# Stepwise changes to a minibinder for the DjlA N-terminal domain

The target is the N-terminal domain of the bacterial co-chaperone DjlA.

Target sequence: MDIGLNGFSAAQQRALLELLVLAMYADGHLTTIEDEQLQKLLTAFGHTEEFDRQREFDAAVTRMRPFAQSIQKAKEQALLLADAFTTRSQQKQVYGAVQQMMTSDQHVSSWESTLLSELGLKFRM

Starting binder, the first parent sequence: MSEEEELLKKIKVALRWLHAALNELKEAIENGEDEETIAEAYEFAIDIYEKYRYHLERYIALQ

Modelled complex:
């Protein structure tokens, strides 16, 4: 995953992490490829120690769990998180990151397809 | 990648998620969240634990 991190604020970094966690949550597959992507992202955001990356991951999981209960809640939360990304370049990077996350394991669930579609409409992609 | 290496990576991923699930359950209990919230956190942790156990048992079987 190649994200232009110099262009993302701390709030945008957190929103991206939360979007990716939300996409992974209801899939039921804890794939190693997705995990490696998240760990690289967290490292690129400056969390170079595993303890710090785990702390950030824990927080993202906790914040997203209430919205993983149903696709309707997940869609609403994803659109709210997407509001953090205001430039076309940022939106393309975020959409690409979510898309890559969702397609990395050969099977895209209905959950993942719905979230990606909603994000695409939001970003006019 | 060998089957053993793949399983070990899956075990590590499951442990990362289990850590997050147990942390959420602990916070829900400490914060006095309602019974439904605590039960949902518990069920999530159990689901992750079952994935962890499945991969671990397969890894052990290869030894």
């Amino acid at each position: 995953m190649d994200i232009g991190l110099n262009g993302f604020s701390a709030a945008q970094q957190r929103a991206l992490l939360e979007l990716l966690v939300l996409a992974m949550y209801a899939d039921g597959h804890l794939t190693t490829i997705e995990d490696e992507q998240l760990q690289k992202l967290l490292t690129a955001f400056g969390h170079t120690e595993e303890f710090d990356r785990q702390r950030e991951f824990d927080a993202a999981v906790t914040r997203m769990r209430p919205f993983a209960q149903s696709i309707q809640k997940a869609k609403e939360q994803a659109l709210l998180l997407a509001d953090a990304f205001t430039t076309r370049s940022q939106q393309k990077q975020v959409y690409g990151a979510v898309q890559q996350m969702m397609t990395s394991d050969q099977h895209v669930s209905s959950w993942e397809s719905t979230l990606l579609s909603e994000l695409g409409l939001k970003f006019r992609m | 990648m060998s089957e053993e290496e793949e399983l070990l990576k899956k075990i590590k991923v499951a442990l990362r998620w289990l850590h997050a699930a147990l942390n959420e359950l602990k916070e829900a209990i400490e914060n006095g969240e309602d019974e439904e919230t605590i039960a949902e956190a518990y069920e999530f942790a159990i689901d992750i634990y079952e994935k962890y156990r499945y991969h671990l048992e397969r890894y052990i079987a290869l030894q």

Every structure described here is a computer model, and every verdict on binding is a prediction drawn from the modelled interface, not a measurement.

1. Step 1 makes the change V13I in helix 1 of the binder, and it is predicted to be harmful. In the parent sequence, V13 sits against L30, T32 and D35 of the target. I13 keeps all three neighbors, so the new side chain loses no contact of its own. The losses are elsewhere: binder R16 no longer lies against target F57, and binder K51 no longer reaches target L30. Isoleucine is slightly larger than valine, and perhaps that extra bulk is hard to fit here. The parent sequence keeps V13.

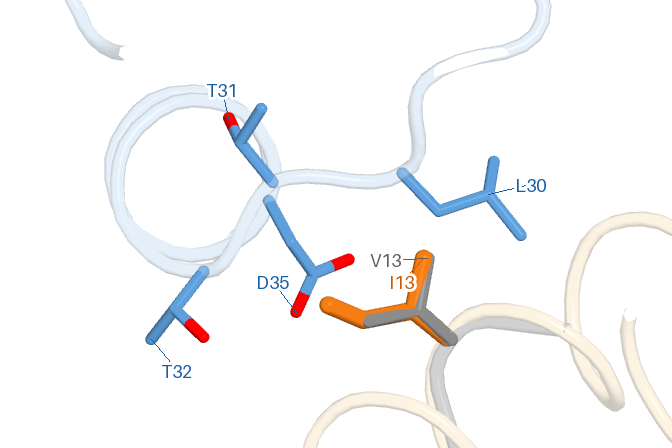
Close-up of V13I, with the old side chain in gray, the new one in orange and target residues L30, T31, T32 and D35 in blue. Only one of the repeated predictions is pictured each time, with dashes for its possible hydrogen bonds; the text follows the consensus of the predictions, so the two can differ.

2. The change in step 2 is F44L, in helix 2 of the binder. It is predicted to be very harmful. F44 touches two target residues, Y25 and V61, while L44 holds on to Y25 alone. Binder K51 also changes partners, giving up its contact with target L30 and forming a hydrogen bond to the backbone of target G28. Leucine is nonpolar like phenylalanine but smaller and without a ring, so the likely cost is lost contact area across Y25 and V61. F44 stays in the parent sequence.

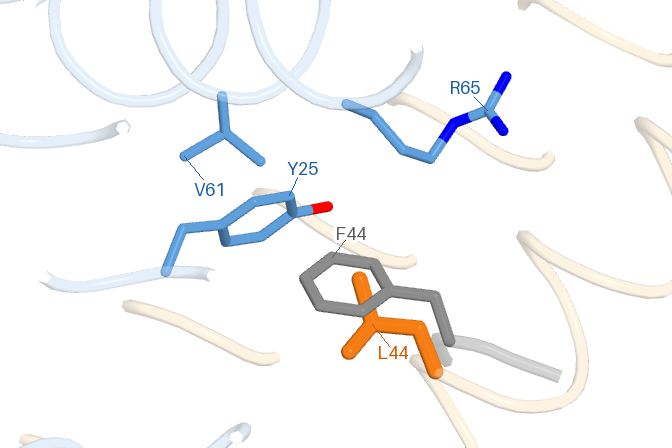
Close-up of F44L, with target residues Y25, V61 and R65.

3. Step 3 combines K9V + E40V, one change in each helix of the binder, and the pair is predicted to be harmful. K9 forms a salt bridge with target E36 and lies against target T32; V9 keeps only the T32 contact. E40 forms a salt bridge with target R65 and a hydrogen bond to target Q69; V40 has no lasting contact with the target. Valine carries no charge, so both salt bridges must go, which may explain the result. The step cannot say which change matters more. Neither is carried forward.

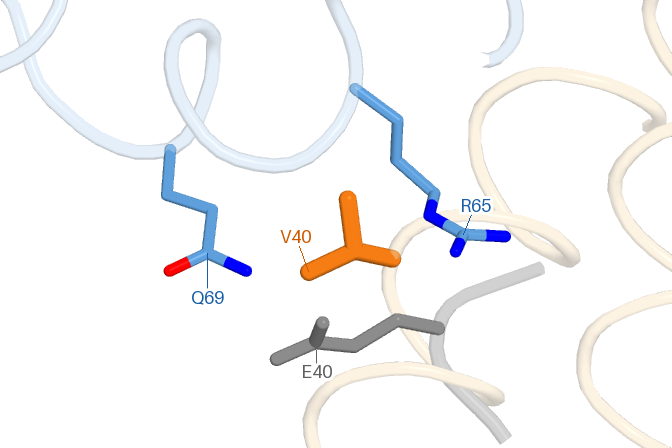
Close-up of E40V, with target residues R65 and Q69.

4. In step 4 the change is H19S, in helix 1 of the binder, and the prediction is that it is very harmful. H19 lies against target Q54 and forms a hydrogen bond to target D58. For S19 the model gives no reliable placement, so its contacts cannot be described. Serine is also polar, but it is much smaller than histidine, and it may be too short to replace both contacts. The parent sequence still has H19.

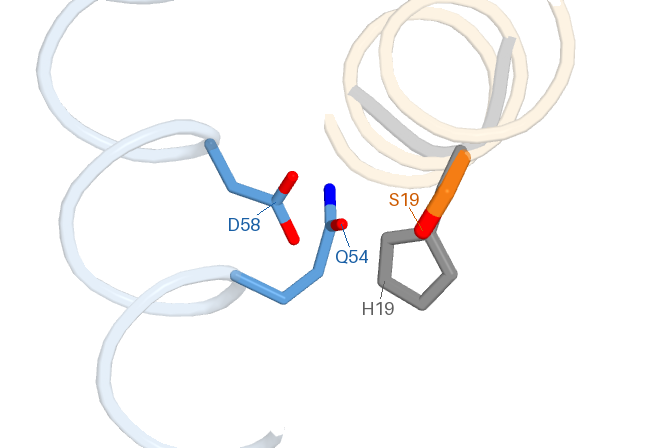
Close-up of H19S, with target residues Q54 and D58.

5. A20S is the change in step 5, next door in helix 1. It too is predicted to be very harmful. A20 is a small side chain resting on F57, D58 and V61 of the target, and its backbone forms a hydrogen bond to D58. S20 makes a side-chain hydrogen bond to D58 instead, and keeps its contact with D58 and V61, but loses F57 and the backbone bond. One inference is that a polar hydroxyl suits this partly nonpolar spot less well than alanine's plain methyl group. A new hydrogen bond, then, does not guarantee a better prediction. A20 remains.

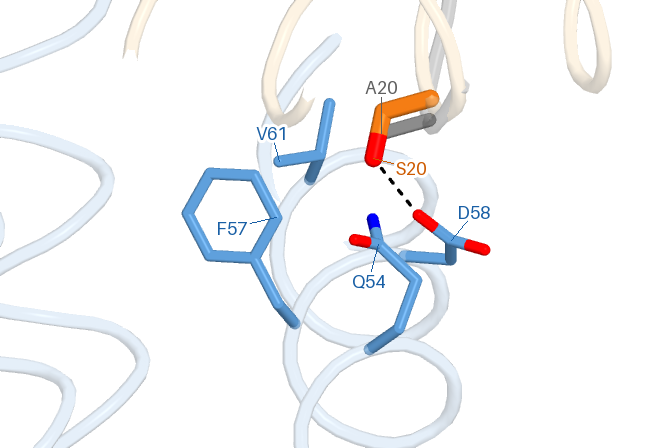
Close-up of A20S, with target residues Q54, F57, D58 and V61.

6. Step 6 returns to position 40 in helix 2 with the single change E40T, which is predicted to be harmless, leaving the result essentially neutral. E40 has its salt bridge with target R65 and its hydrogen bond to target Q69. T40 only brushes against those two residues, and binder R16 loses its contact with target F57. Threonine has no charge to offer R65, yet the prediction hardly moves, which suggests that this salt bridge contributes little to it. Because the change brings no gain, the parent sequence keeps E40.

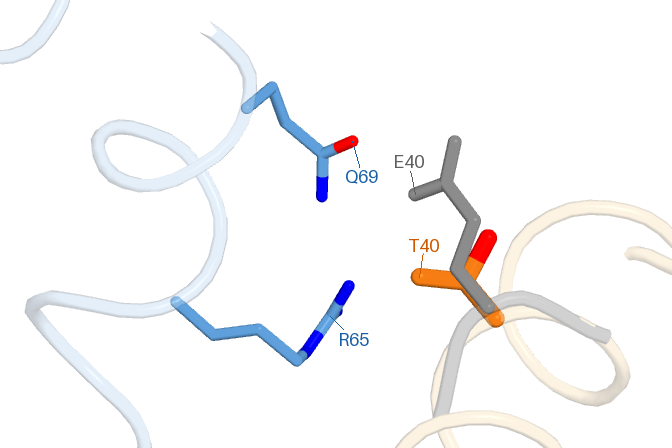
Close-up of E40T, with target residues R65 and Q69.

7. Step 7 joins K10Q in helix 1 to D47E in helix 2, and K10Q + D47E is predicted to be helpful. K10 scarcely meets target T32, whereas Q10 rests against it. D47 has no lasting contact with the target; E47, longer by one carbon, forms a hydrogen bond to target Y25 and lies against it. Two more hydrogen bonds appear, from binder E6 to target T32 and from binder K51 to the backbone of target G28. The added reach of E47 is a plausible part of the gain, though the two changes are not tested apart. Both enter the parent sequence.

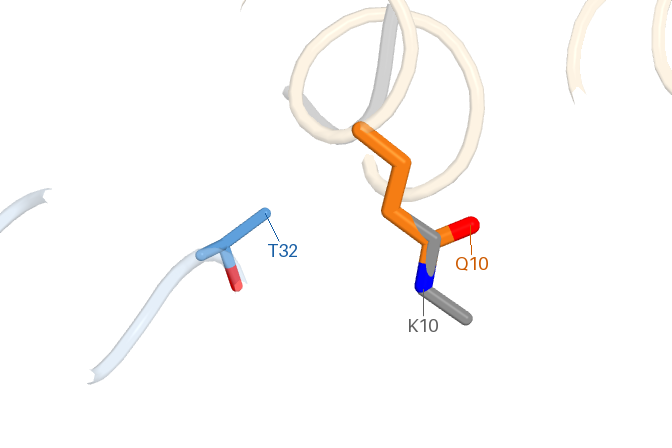
Close-up of K10Q, with target residue T32.

8. For step 8 the change is H55W, toward the end of helix 2, and it is predicted to be helpful. Neither H55 nor W55 has a lasting contact with the target. The only recorded difference at the interface is a loss: binder K9 no longer lies against target T32, though it keeps its salt bridge with target E36. The contacts therefore do not explain the improvement. W55 joins Q10 and E47 in the parent sequence.

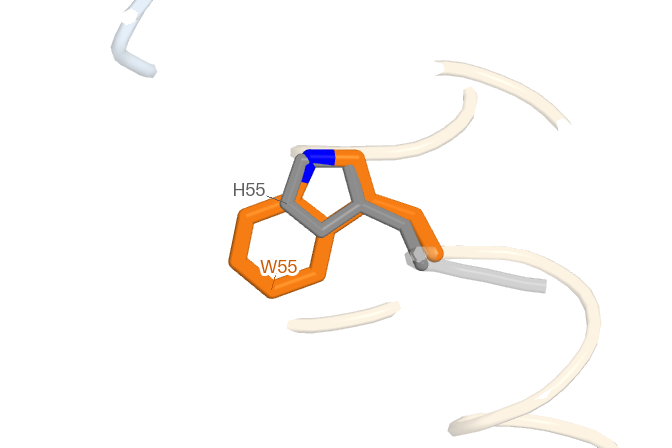
Close-up of H55W, with no target residue close enough to be drawn.

9. Step 9 tries K9Y + W17Y, both in helix 1 of the binder, and the pair is predicted to be very harmful. K9 has its salt bridge with target E36. W17 has the widest set of contacts in the parent sequence, touching V21, M24, Y25, L30, F57 and V61 of the target. The model places neither Y9 nor Y17 reliably. Tyrosine is smaller and more polar than tryptophan, and it lacks lysine's positive charge, so either change could plausibly contribute. The step does not separate them, and K9 and W17 both stay.

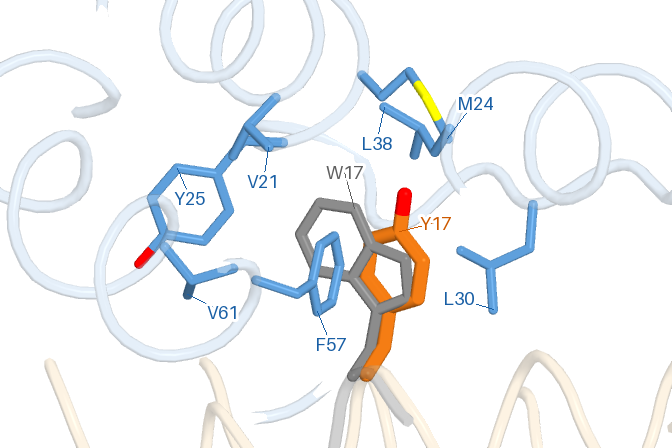
Close-up of W17Y, with target residues V21, M24, Y25, L30, L38, F57 and V61.

10. Step 10 pairs Q10P + R16Y, again in helix 1, and is predicted to be very harmful. P10 loses the contact that Q10 has with target T32. R16 forms salt bridges with target D35 and E50, lies against Q39 and F57, and makes a backbone hydrogen bond to Q54. Y16 keeps the backbone bond and adds a hydrogen bond to E50, but has no positive charge for a salt bridge. The whole binder also shifts in the model, and the salt bridges from binder K9 to target E36 and from binder E40 to target R65 disappear. Proline tends to disturb helices, so the blame cannot be assigned to one change. The parent sequence is unchanged.

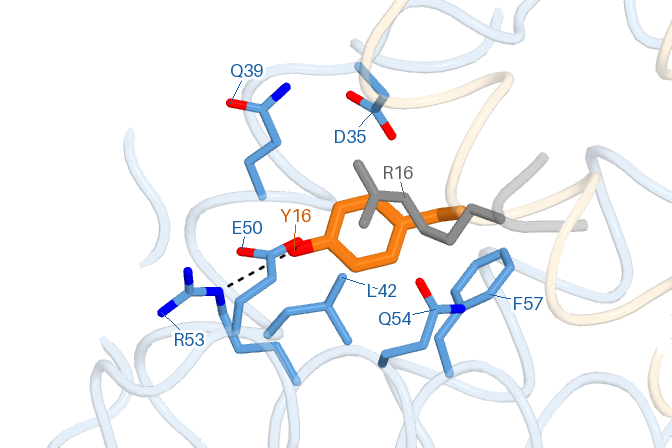
Close-up of R16Y, with target residues D35, Q39, L42, E50, R53, Q54 and F57.

11. Step 11 makes one change at position 10, Q10F, and it is predicted to be very harmful. Like Q10, F10 lies against target T32, and binder K9 regains a contact with T32 as well. Against that, binder V13 loses target L30, and binder E47 loses both its hydrogen bond to target Y25 and its packing there. A large, nonpolar ring may suit the surroundings of polar T32 less well than glutamine does. Keeping the direct contact is not enough, and Q10 is retained.

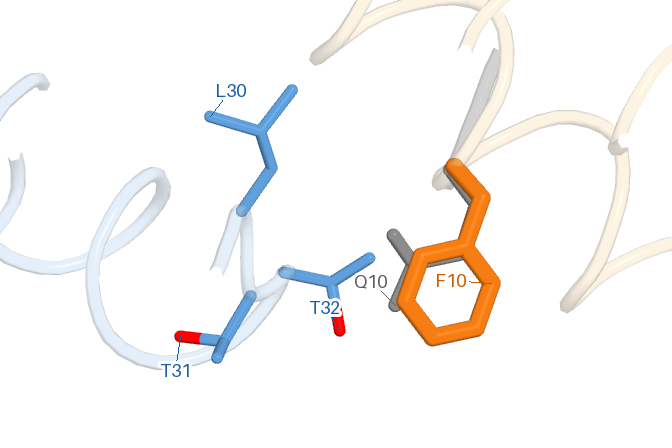
Close-up of Q10F, with target residues L30, T31 and T32.

12. The change in step 12 is I11V, in helix 1, with a prediction of very harmful. Neither I11 nor V11 has a lasting contact with the target. Around them, binder K9 gains a contact with target T32, while binder E47 no longer lies against target Y25 but keeps its hydrogen bond to it. These small shifts do not account for so large a predicted loss, and the reason remains open. I11 stays.

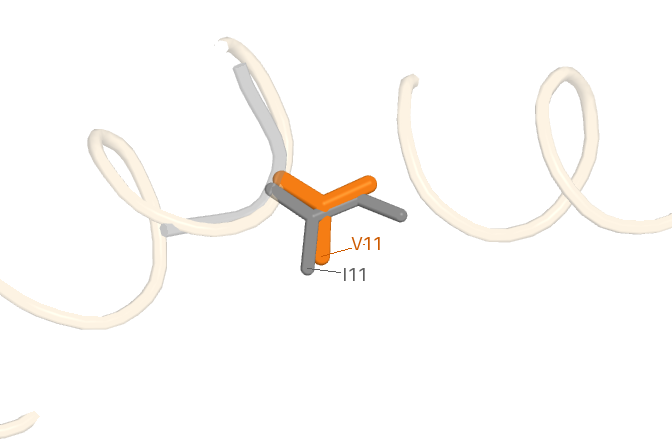
Close-up of I11V, with no target residue close enough to be drawn.

13. Step 13 tests I48F in helix 2 of the binder, and it is predicted to be very harmful. I48 only grazes target L30, whereas F48 lies firmly against it. Binder K9 also gains a contact with target T32. In exchange, binder E40 loses its salt bridge with target R65, and binder E47 loses all its contact with target Y25. Perhaps the bulk of the ring costs more here than the added nonpolar contact returns. The parent sequence keeps I48.

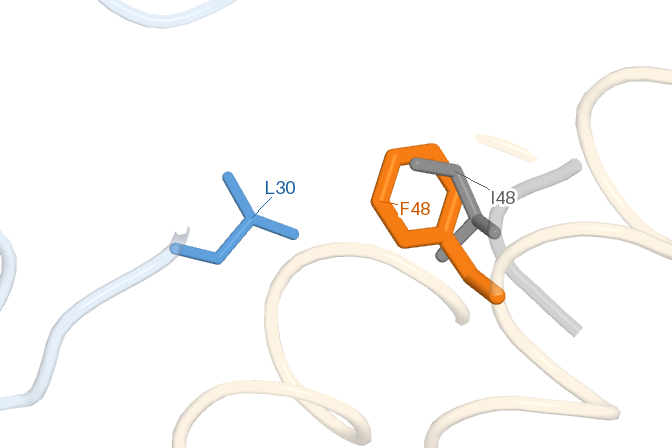
Close-up of I48F, with target residue L30.

14. At the same position, step 14 makes the change I48M, which is predicted to be harmless, with no real difference from the parent sequence. M48 also moves from a glancing touch to a firm contact with target L30. The same losses follow as with F48: the salt bridge from binder E40 to target R65, and the contacts of binder E47 with target Y25. Those losses alone therefore cannot explain the poor prediction for F48. The difference may lie in methionine's slimmer side chain, which has no ring. I48 is kept, since M48 offers no gain.

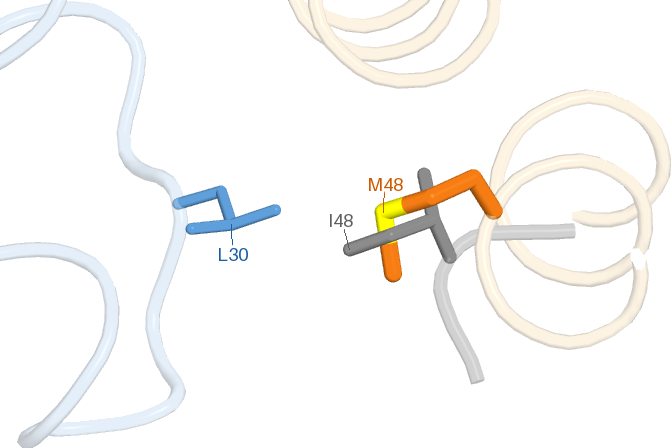
Close-up of I48M, with target residue L30.

15. Step 15 changes E33S + E35A, the first in the loop between the helices and the second early in helix 2. Together they are predicted to be harmless, and the outcome is neutral. None of the four side chains, old or new, has a lasting contact with the target, and no other contact is recorded as changing. Removing two negative charges this far from the interface seems to matter little. The parent sequence retains both glutamates.

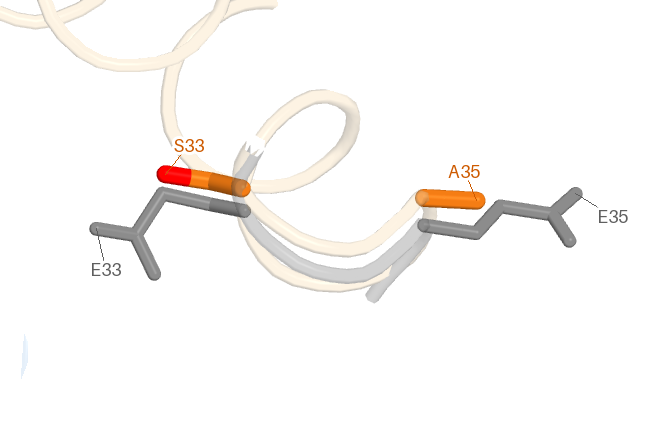
Close-up of E33S and E35A, with no target residue close enough to be drawn.

16. In step 16 the changes are Q10K + H19N, both in helix 1, and the pair is predicted to be very harmful. K10 restores the starting residue and has only a faint touch on target T32. N19 keeps both contacts of H19, lying against target Q54 and bonding to target D58. Other contacts fall away: the backbone hydrogen bond from binder A20 to target D58, the contact of binder E24 with target T62, and that of binder F44 with target V61. Asparagine is smaller than histidine and may hold this region less well, but the two changes cannot be separated. Q10 and H19 stay.

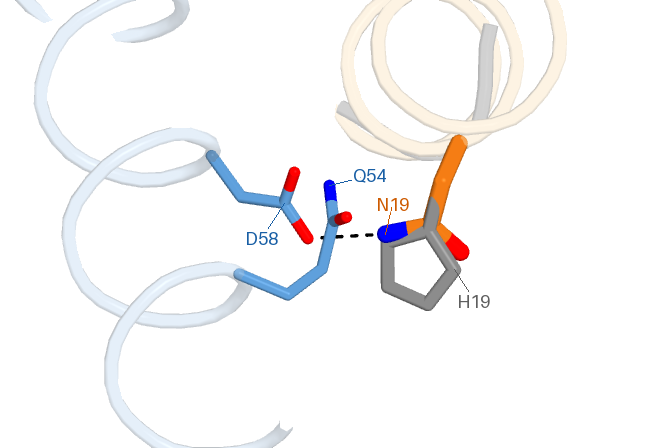
Close-up of H19N, with target residues Q54 and D58.

17. Step 17 is I46V, in helix 2, and it is predicted to be harmless, with a neutral result. Neither I46 nor V46 has a lasting contact with the target, and no contact changes elsewhere. Valine is a slightly smaller nonpolar side chain, and the model appears to accept the trim at this position. I46 remains.

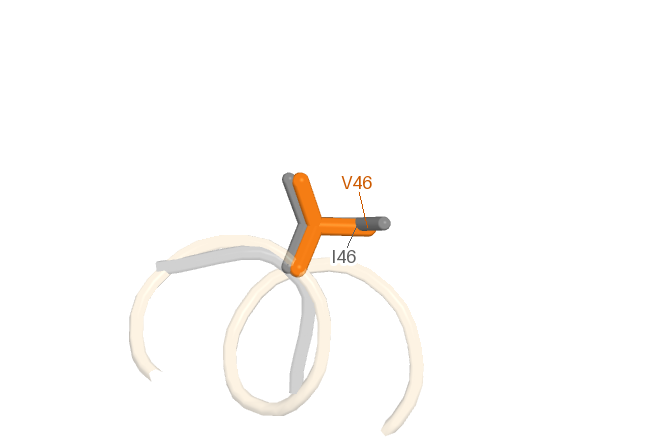
Close-up of I46V, with no target residue close enough to be drawn.

The best design overall is the parent sequence reached at step 8, which carries K10Q, D47E and H55W. It is predicted to be a large improvement on the starting binder.

Final binder: MSEEEELLKQIKVALRWLHAALNELKEAIENGEDEETIAEAYEFAIEIYEKYRYWLERYIALQ

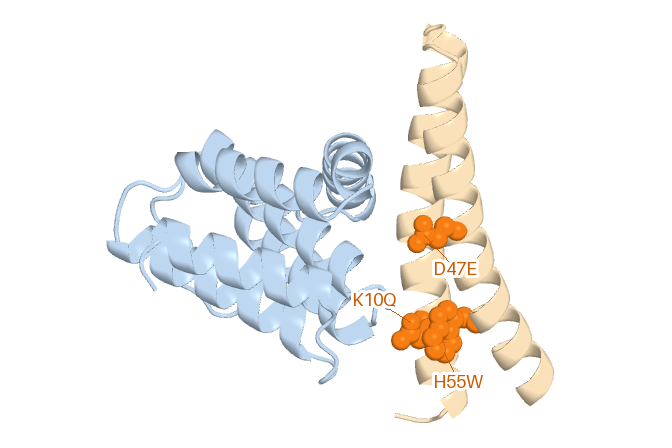
The whole final complex, with the target in pale blue, the binder in pale orange and the side chains that differ from the start as orange spheres.

What this target wants from a binder

The predictions favor a helix 1 that brings nonpolar and charged side chains together. W17 covers the target's nonpolar patch of V21, M24, Y25, L30, F57 and V61, and a large aromatic side chain looks right there, although W17Y is tried only alongside K9Y. At position 20, small and nonpolar alanine is favored over serine. At position 13, valine is favored over the larger isoleucine. H19 is best kept: serine does badly alone, and asparagine does badly together with Q10K. Positive charge at positions 9 and 16 matches target E36, D35 and E50, but its value is never isolated from a second change.

Position 10 faces target T32 and favors glutamine over phenylalanine. Its advantage over lysine is less certain, because those comparisons always involve another change.

In helix 2, the predictions favor an aromatic ring at position 44, against target Y25 and V61. Glutamate at position 47 can reach Y25, but I48M loses that contact at no predicted cost, so it is not clearly essential. Position 48 accepts isoleucine or methionine, and phenylalanine is best avoided. Position 40 tolerates threonine despite the lost salt bridge.

Contacts do not tell the whole story. W55 helps and V11 hurts without either touching the target, while positions 33, 35 and 46 tolerate the changes tried. The predictions favor keeping the main contacts of helix 1, avoiding added bulk where the fit is already close, and judging a new contact by what is lost around it.